# Substitutions in a minibinder against an Actinomycetes antitoxin

Target, an antitoxin from Actinomycetes: MSTLPLAEVRANLSKLIEQAVRTHERIEVTRQGRRAAVILSAEDFDSIMETLAILSDQQLLRELRDAEAEADNGETYSLDEVTEEMRAAGRLPR

Starting minibinder, 74 residues: SSERLEKYIRISQKIVSYALAVNPSLKELAEKLERLAREKTAENIEEFVEGLKSINMPFFPRLANLFEKWLAEQ

Modelled complex:
């Protein structure tokens, strides 16, 4: 995450938004040396909010895991393949 | 087997509902799911799966995988 003072963000807003969209890197905005705001792409915001909602619905998570196990009956999937898919889908820190 | 497909549709309805509440521009994907729910054809499954894969949202790849496995077994 990049950290920039408000004046620099104001001067370069268009470029910084384009950078956040392209790289998925968040921008921390400081004002007088204190954290004031965070800028992230709309796509990354949506991804975070959907992830939070789904993770809070434990019954849905159970249903999805059960459906996947049923679909995989008769086949073996490695733990690495399942773990990688969850990381890619969630865009979360490892 | 029809029971499995119906389960995948129900799970998808919940996940797409969460995504749509966050991002209303996903209305077309929700419409594809509604068509699939009304008429469970391979064409409607493929159309929904393509929609899921065209959108970079969490959990969509897991949904697509369920439907793709279903299709491969038919």
């Amino acid at each position: 995450m990049s950290t920039l003072p408000l004046a620099e963000v104001r001067a370069n807003l268009s470029k910084l938004i384009e950078q956040a969209v392209r790289t998925h890197e968040r921008i921390e905005v400081t004002r007088q040396g204190r954290r004031a705001a965070v800028i992230l792409s709309a796509e990354d915001f949506d991804s975070i909010m959907e992830t939070l909602a789904i993770l809070s619905d434990q019954q849905l998570l159970r249903e999805l895991r059960d459906a996947e196990a049923e679909a995989d009956n008769g086949e073996t999937y490695s733990l690495d393949e399942v773990t990688e898919e969850m990381r890619a889908a969630g865009r979360l820190p490892r | 087997s029809s029971e499995r497909l119906e389960k995948y549709i129900r799970i998808s309805q919940k996940i797409v509902s969460y995504a749509l509440a966050v991002n209303p521009s996903l209305k077309e994907l929700a419409e594809k799911l509604e068509r699939l729910a009304r008429e469970k054809t391979a064409e409607n499954i493929e159309e929904f799966v393509e929609g899921l894969k065209s959108i970079n949202m969490p959990f969509f790849p897991r949904l697509a995988n369920l439907f793709e496995k279903w299709l491969a077994e038919q």

The site is a mostly helical stretch of the target. Its hydrophobic middle, target I54, L60, L61 and L64, lies between acidic patches: target D46 and E50 at one end, and target E63, E68, E70 and D72 toward the other. The starting binder meets it with helices 1 and 4 and their adjoining loops. Target residues are labelled as such throughout, and all others belong to the binder.

All structures and binding changes described here are computational predictions, not experimental observations.

## The edges of the interface

With M57->E and E73->S, the first candidate likely ranks alongside the starting design. In the loop before helix 4, M57 lies against target D46 and E50. The glutamate still touches target E50, bringing like charges together, while in helix 4 the serine gives up only a marginal contact with target A71. The contacts do not explain why the repulsion carries no apparent cost. Neither substitution is kept.

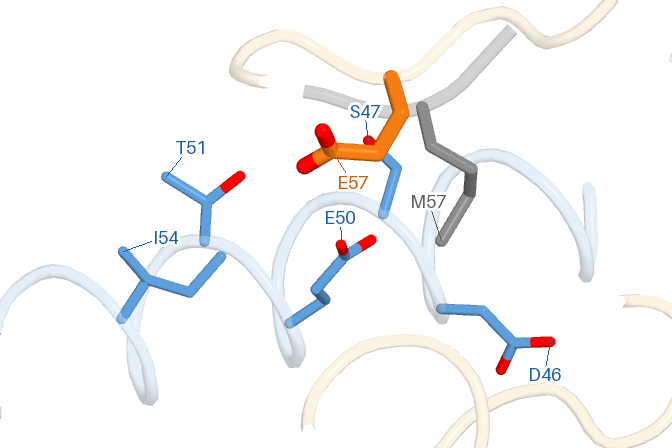
M57->E near target D46, E50 and I54, with the old side chain in gray, the new one in orange and target residues in blue. Throughout, dashed lines are the polar contacts of just the one model drawn; the description keeps to bonds found in a majority of the models.

The predicted outcome of R4->W with V22->A is a less stable complex, and the pair is dropped. At the start of helix 1, tryptophan rests on target E70 as arginine does. At the other end, V22 covers target D46 and M49, whereas alanine only grazes target D46 and E50. Lost packing is a plausible cause, although the two effects are not separated.

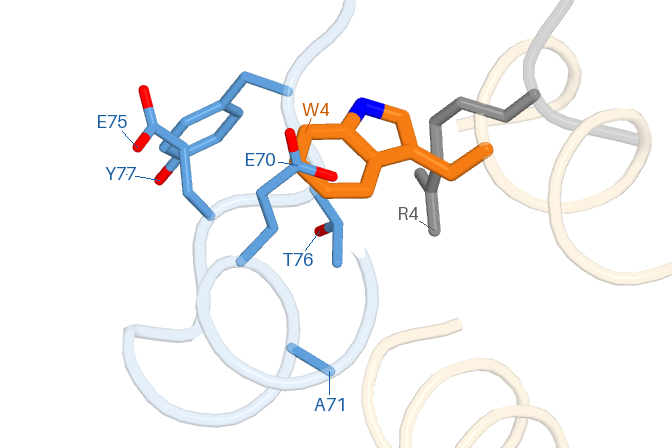
R4->W beside target E70, A71 and Y77.

With R4->K as its only change, the binder is expected to track the starting design closely. Lysine preserves both the positive charge and the contact with target E70, and K69 picks up a contact with target A71. The starting design remains the best design so far.

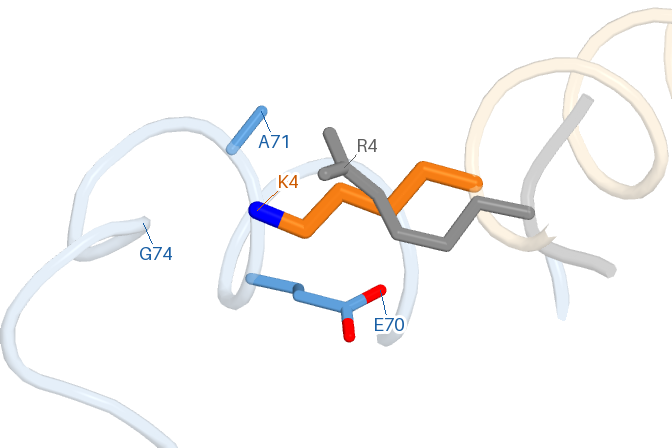
R4->K beside target E70, A71 and G74.

Assessed with K14->R, the binder is predicted to perform like the best design so far. This helix 1 position stays against target L60, but its salt bridge moves from target E63 to target D57. Exchanging one acidic partner for another appears to be an even trade, and K14 stays.

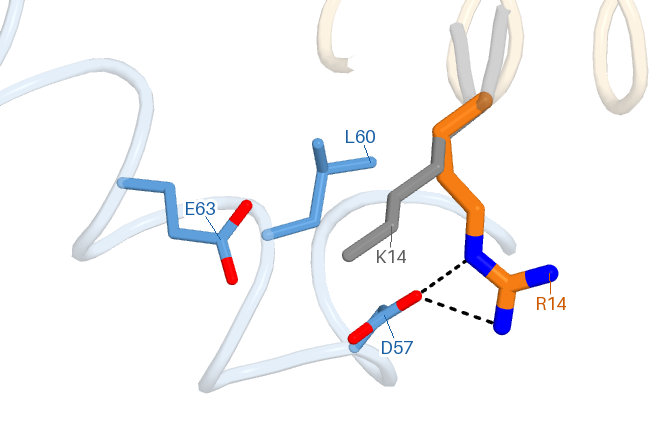
K14->R among target D57, L60 and E63.

The P58->E variant's predicted affinity is about unchanged. The loop proline sits against target S47, while glutamate only brushes target S47 and T51. The proline's contact therefore seems to contribute little. The substitution is not carried forward.

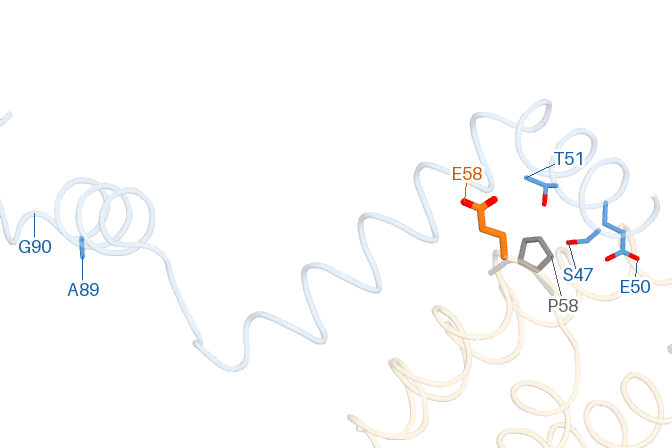
P58->E near target S47, E50 and T51.

The binder bearing K69->R is modelled as roughly equal to the best design so far. On helix 4, arginine keeps the salt bridge to target D72 and adds contact with target A71. Either basic side chain seems to serve here, and the starting design stands.

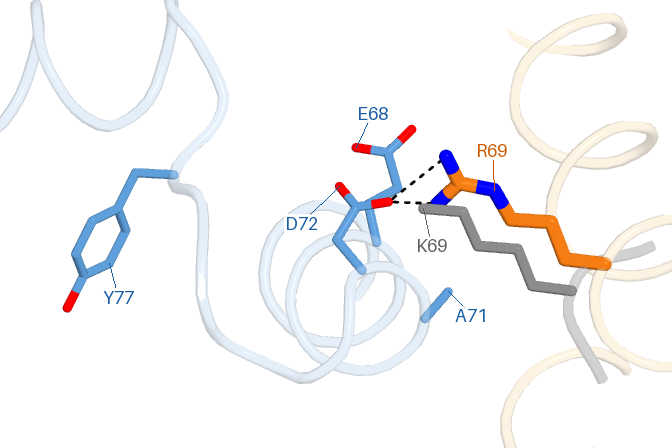
K69->R near target E68, A71 and D72.

## The acidic patches

With R4->K and I55->H, the binder likely ranks above the best design so far. K4 keeps the contact with target E70. In the loop before helix 4, I55 has no lasting partner on the target, but histidine forms a hydrogen bond to target E50. Nearby, N23 gains a hydrogen bond to target E50, N56 makes a backbone hydrogen bond to target S47, and M57 reaches target I54, while V22 leaves target D46.

Because R4->K alone makes little difference, the gain probably comes from H55, whose polar ring can engage a carboxylate as isoleucine cannot. Both substitutions are carried forward.

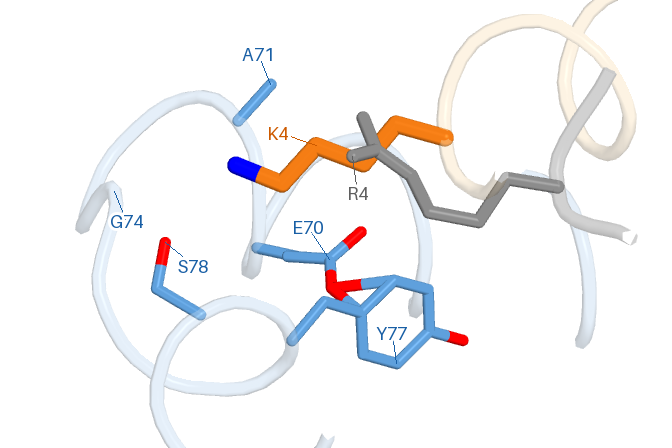
R4->K with target E70, A71 and Y77.

Together, V22->A and E73->L are predicted to destabilize the complex. V22 now lies against target M49 and E50, and alanine leaves only a faint contact with target D46. L73 finds no stable partner. The hydrogen bonds from N23 to target E50 and from N56 to target S47 disappear, as does the M57 contact with target I54. Suspicion falls on alanine, which is shared with an earlier weaker candidate but is never tested alone. The pair is dropped.

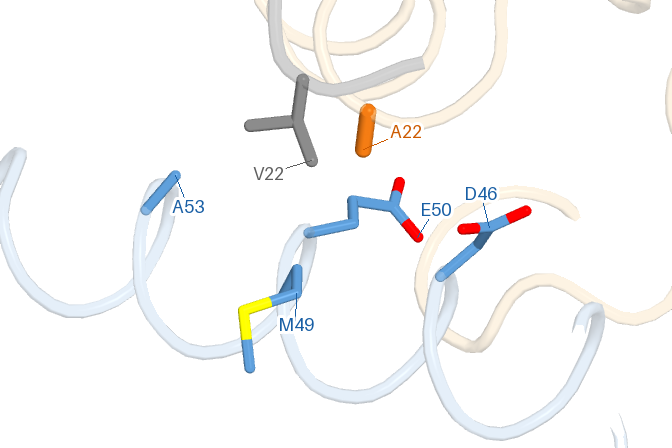
V22->A facing target D46, M49 and E50.

When R62->Q is included, the binder is expected to underperform the best design so far. From helix 4, R62 lies along target L64 and E68 and forms a salt bridge with the latter. Glutamine retains only a contact with target E68, and the N23 and N56 hydrogen bonds are lost again. The shorter, neutral side chain plausibly lacks the reach and charge that suit this spot, so R62 stays.

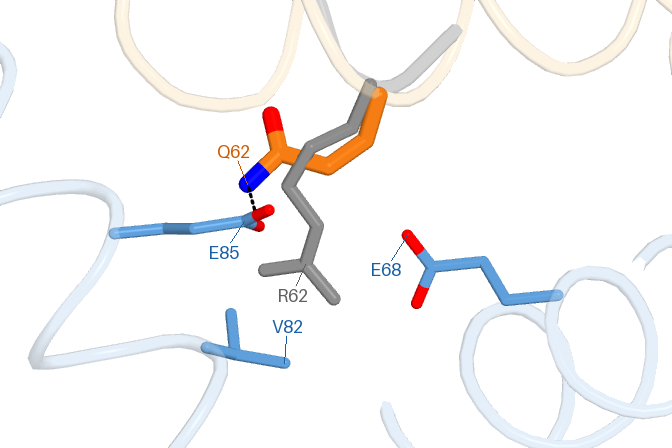
R62->Q near target E68, V82 and E85, with the old binder overlaid on the new pose.

## The hydrophobic middle and its borders

Assessed with I11->Y and L66->M, the binder is predicted to fall far below the best design so far. Before the change, I11 in helix 1 sits against target E63 and L64, and L66 in helix 4 against target A67 and E68. The candidate cannot be placed reliably on the target, so there are no new contacts to interpret. Tyrosine may be too bulky, but methionine could also be responsible. Neither is kept.

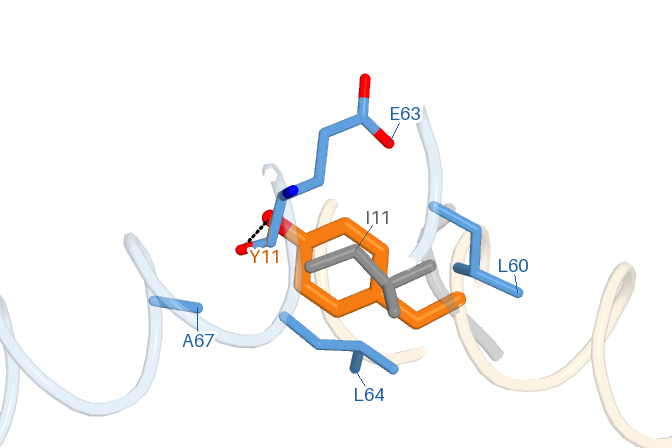
I11->Y among target L60, E63, L64 and A67.

The F59->W variant's computed affinity decreases. In helix 4, F59 nestles among target T51, I54, L55, L61 and L64. Tryptophan keeps these neighbors, reaches target E50 and forms a hydrogen bond to target T51. However, N23 and N56 lose their hydrogen bonds, and V22 shifts from target E50 to target D46. The larger ring may gain its contacts at the expense of the surrounding fit, and F59 is retained.

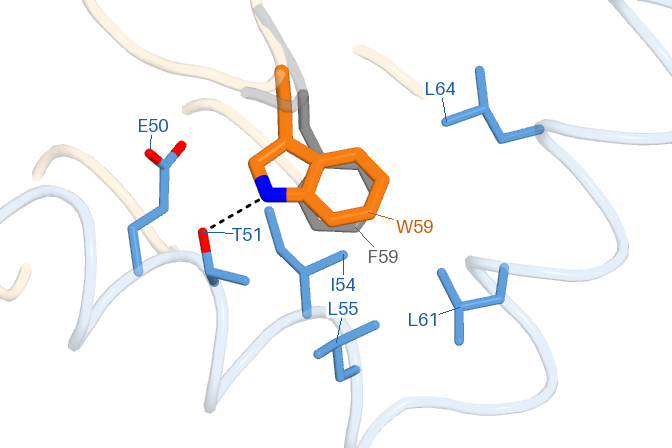
F59->W among target T51, I54, L55, L61 and L64.

The binder bearing I11->Q and R62->K is predicted to underperform the best design so far by a wide margin. Q11 trades target L64 for target L60 and forms a hydrogen bond to the backbone of target E63. K62 keeps the salt bridge to target E68 but also leaves target L64. Elsewhere, M57 loses target I54, F59 loses target L55, and N23 loses its bond to target E50. Thinner hydrophobic packing is a likely cause, though the blame cannot be divided. Both substitutions are dropped.

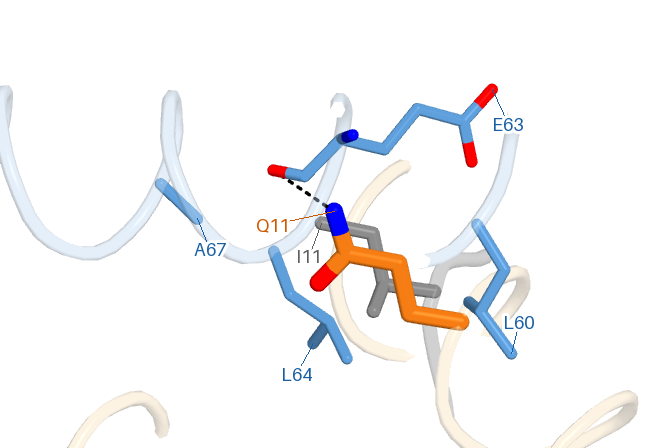
I11->Q among target L60, E63, L64 and A67.

With S1->A and A19->L, the binder likely ranks below the best design so far. Position 1 has no persistent target contact in either form. In helix 1, A19 sits against target E50, whereas leucine reaches target I54. I15 then loses target I54, V22 loses target M49, and N23 loses its bond to target E50. This suggests crowding by leucine, although it is not tested alone. Neither change is kept.

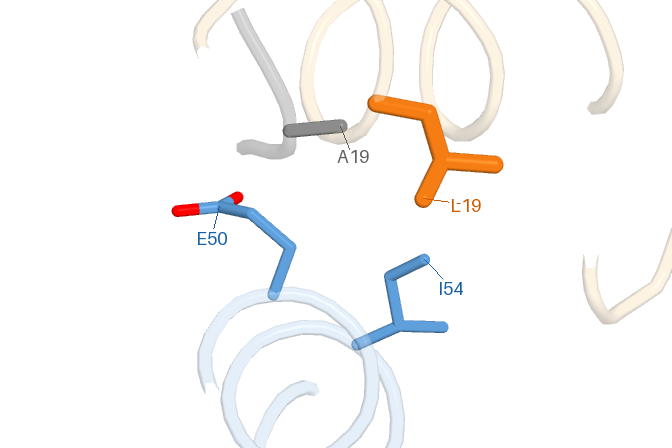
A19->L beside target E50 and I54.

The modelled outcome of Y18->N is a much less stable complex. From helix 1, Y18 spreads over target A53, I54, D57 and L60 and forms a hydrogen bond to target D57. Asparagine touches only target A53. A19 and V22 also lose target E50, and the N23 hydrogen bond returns to target D46. A small amide apparently cannot replace the broad ring and its hydroxyl, so Y18 stays.

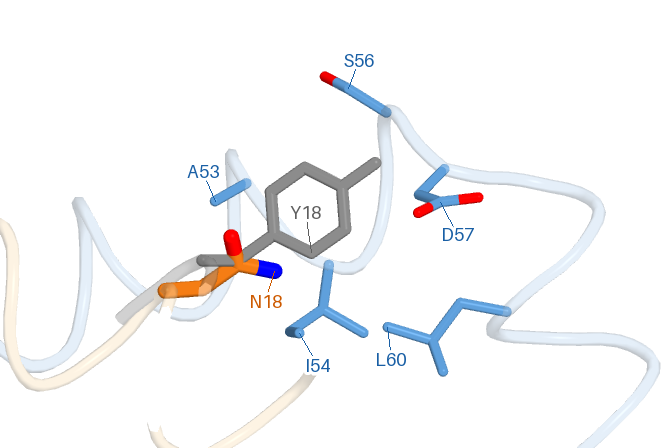
Y18->N facing target A53, I54, D57 and L60.

As long as it carries R62->I, the binder is expected to trail the best design so far. Isoleucine still contacts target L64 and E68 but cannot form the salt bridge. The N23 bond to target E50 and the M57 contact with target I54 also go. Taken with the glutamine result, this suggests that packing alone is insufficient and the positive charge matters. R62 is retained.

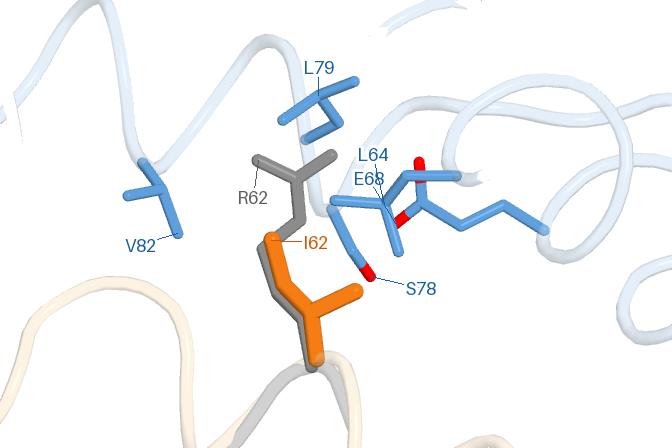
R62->I near target L64 and E68, with the old binder overlaid on the new pose.

## Around target D46 and E50

Assessed with V22->Q, the binder is predicted to underperform the best design so far. Glutamine keeps the contact with target M49 but not with target E50. As in the candidate pairing V22->A with E73->L, the N23 and N56 hydrogen bonds vanish and M57 leaves target I54. Compact, branched valine seems to fit better than a smaller or a longer, polar side chain, and it stays.

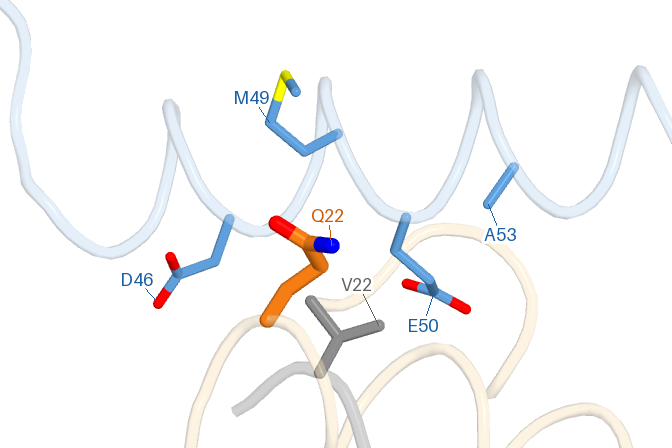
V22->Q facing target D46, M49 and E50.

For the variant with N23->R and R62->K, predicted affinity decreases. In the loop after helix 1, arginine exchanges the hydrogen bond to target E50 for a salt bridge with target D46 and contact with target E43. K62 here keeps both target L64 and the salt bridge to target E68, but M57 loses target I54 and F59 loses target L55. The added charge pair apparently does not offset these losses, which cannot be assigned to either substitution. Both are dropped.

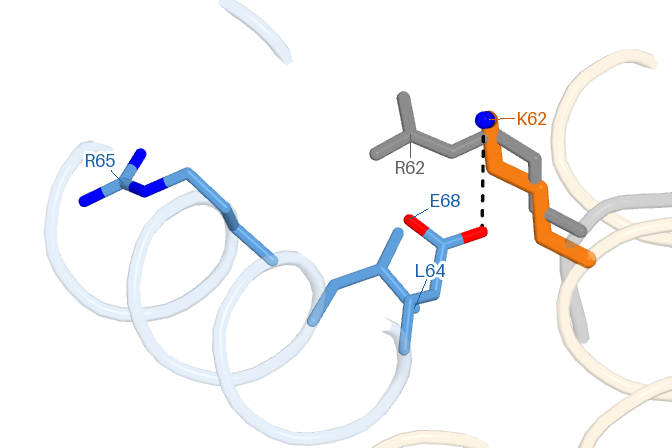
R62->K near target L64, R65 and E68.

The binder bearing M57->N is predicted to outperform the best design so far. Methionine rests against target E50 and I54, whereas asparagine forms a hydrogen bond to target E50, joining N23 and H55. N56 gains contact with target E43, and F59 loses target T51. A neutral hydrogen-bond donor seems to suit this carboxylate, which also fits the lack of gain in the earlier candidate with glutamate here. M57->N is carried forward.

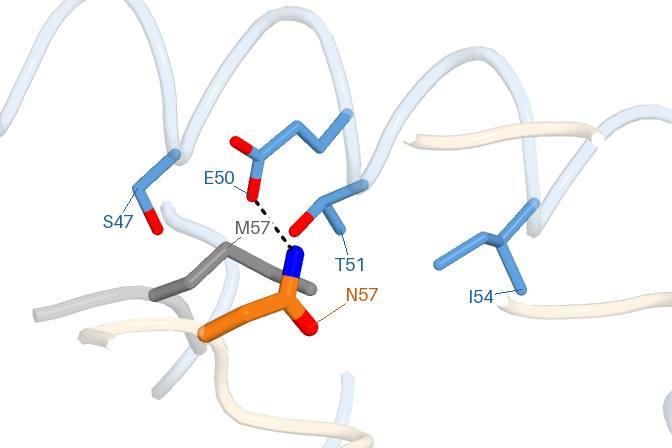
M57->N near target S47, E50, T51 and I54.

With Y18->F and N23->E, the binder likely ranks far below the best design so far. Phenylalanine keeps the ring's packing but has no hydroxyl to bond with target D57. E23 loses the hydrogen bond to target E50 and places a negative charge close to target D46 and E50, while N56 leaves target E43. Lost hydrogen bonds and repulsion may both contribute, and neither substitution is kept.

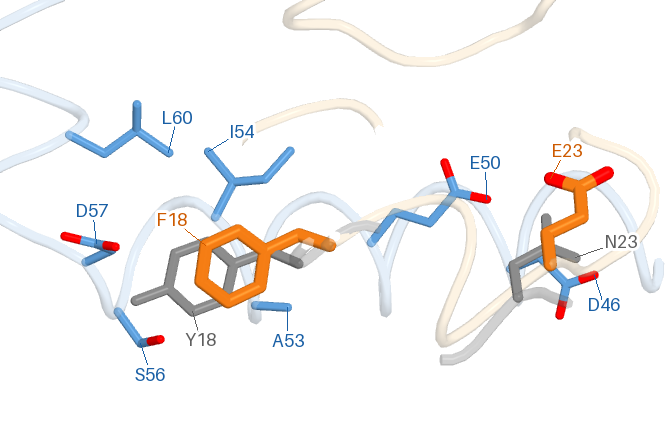
Y18->F and N23->E with target D46, E50, I54, D57 and L60.

## The whole interface

The best design overall carries R4->K, I55->H and M57->N. It is predicted to bind far better than the starting design, and its interface is modelled with confidence.

Final minibinder: SSEKLEKYIRISQKIVSYALAVNPSLKELAEKLERLAREKTAENIEEFVEGLKSHNNPFFPRLANLFEKWLAEQ

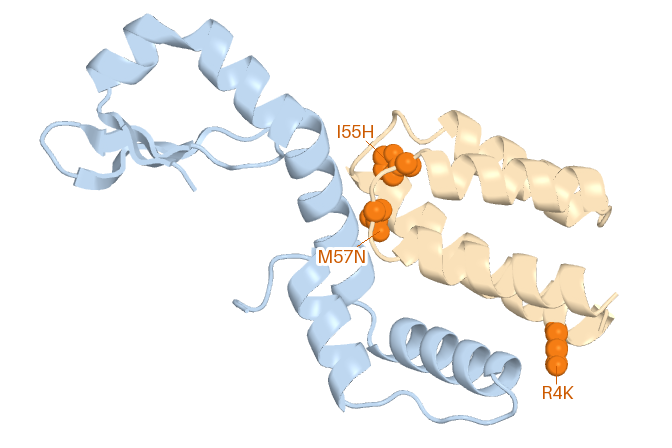
The final complex, with the target in pale blue, the binder in pale orange and the side chains that differ from the start as orange spheres.

The predictions favor a binder that covers the target's hydrophobic middle and surrounds target E50 with hydrogen-bond donors. N23, H55 and N57 supply those donors, supported by the N56 backbone bond to target S47. Many weaker candidates lose the N23 bond to target E50 even when the substitution lies elsewhere, so this arrangement appears sensitive to the overall fit.

Along the middle, the favored side chains are tyrosine at 18, for packing and a bond to target D57, and phenylalanine at 59, with valine at 22 against target M49 and E50. Isoleucine at 11 and a small residue at 19 also appear preferable, though that evidence comes from paired substitutions. Position 62 favors a long, positive side chain that spans target L64 and E68, while positions 4, 14 and 69 accept either lysine or arginine.

The predictions argue against shrinking Y18, enlarging F59, replacing V22 with a longer polar residue or removing the charge at 62. Less directly, they disfavor alanine at 22, extra bulk at 11 or 19, a polar residue at 11 and either charge at 23. An added contact is not expected to help if it costs the hydrogen bonds around target E50.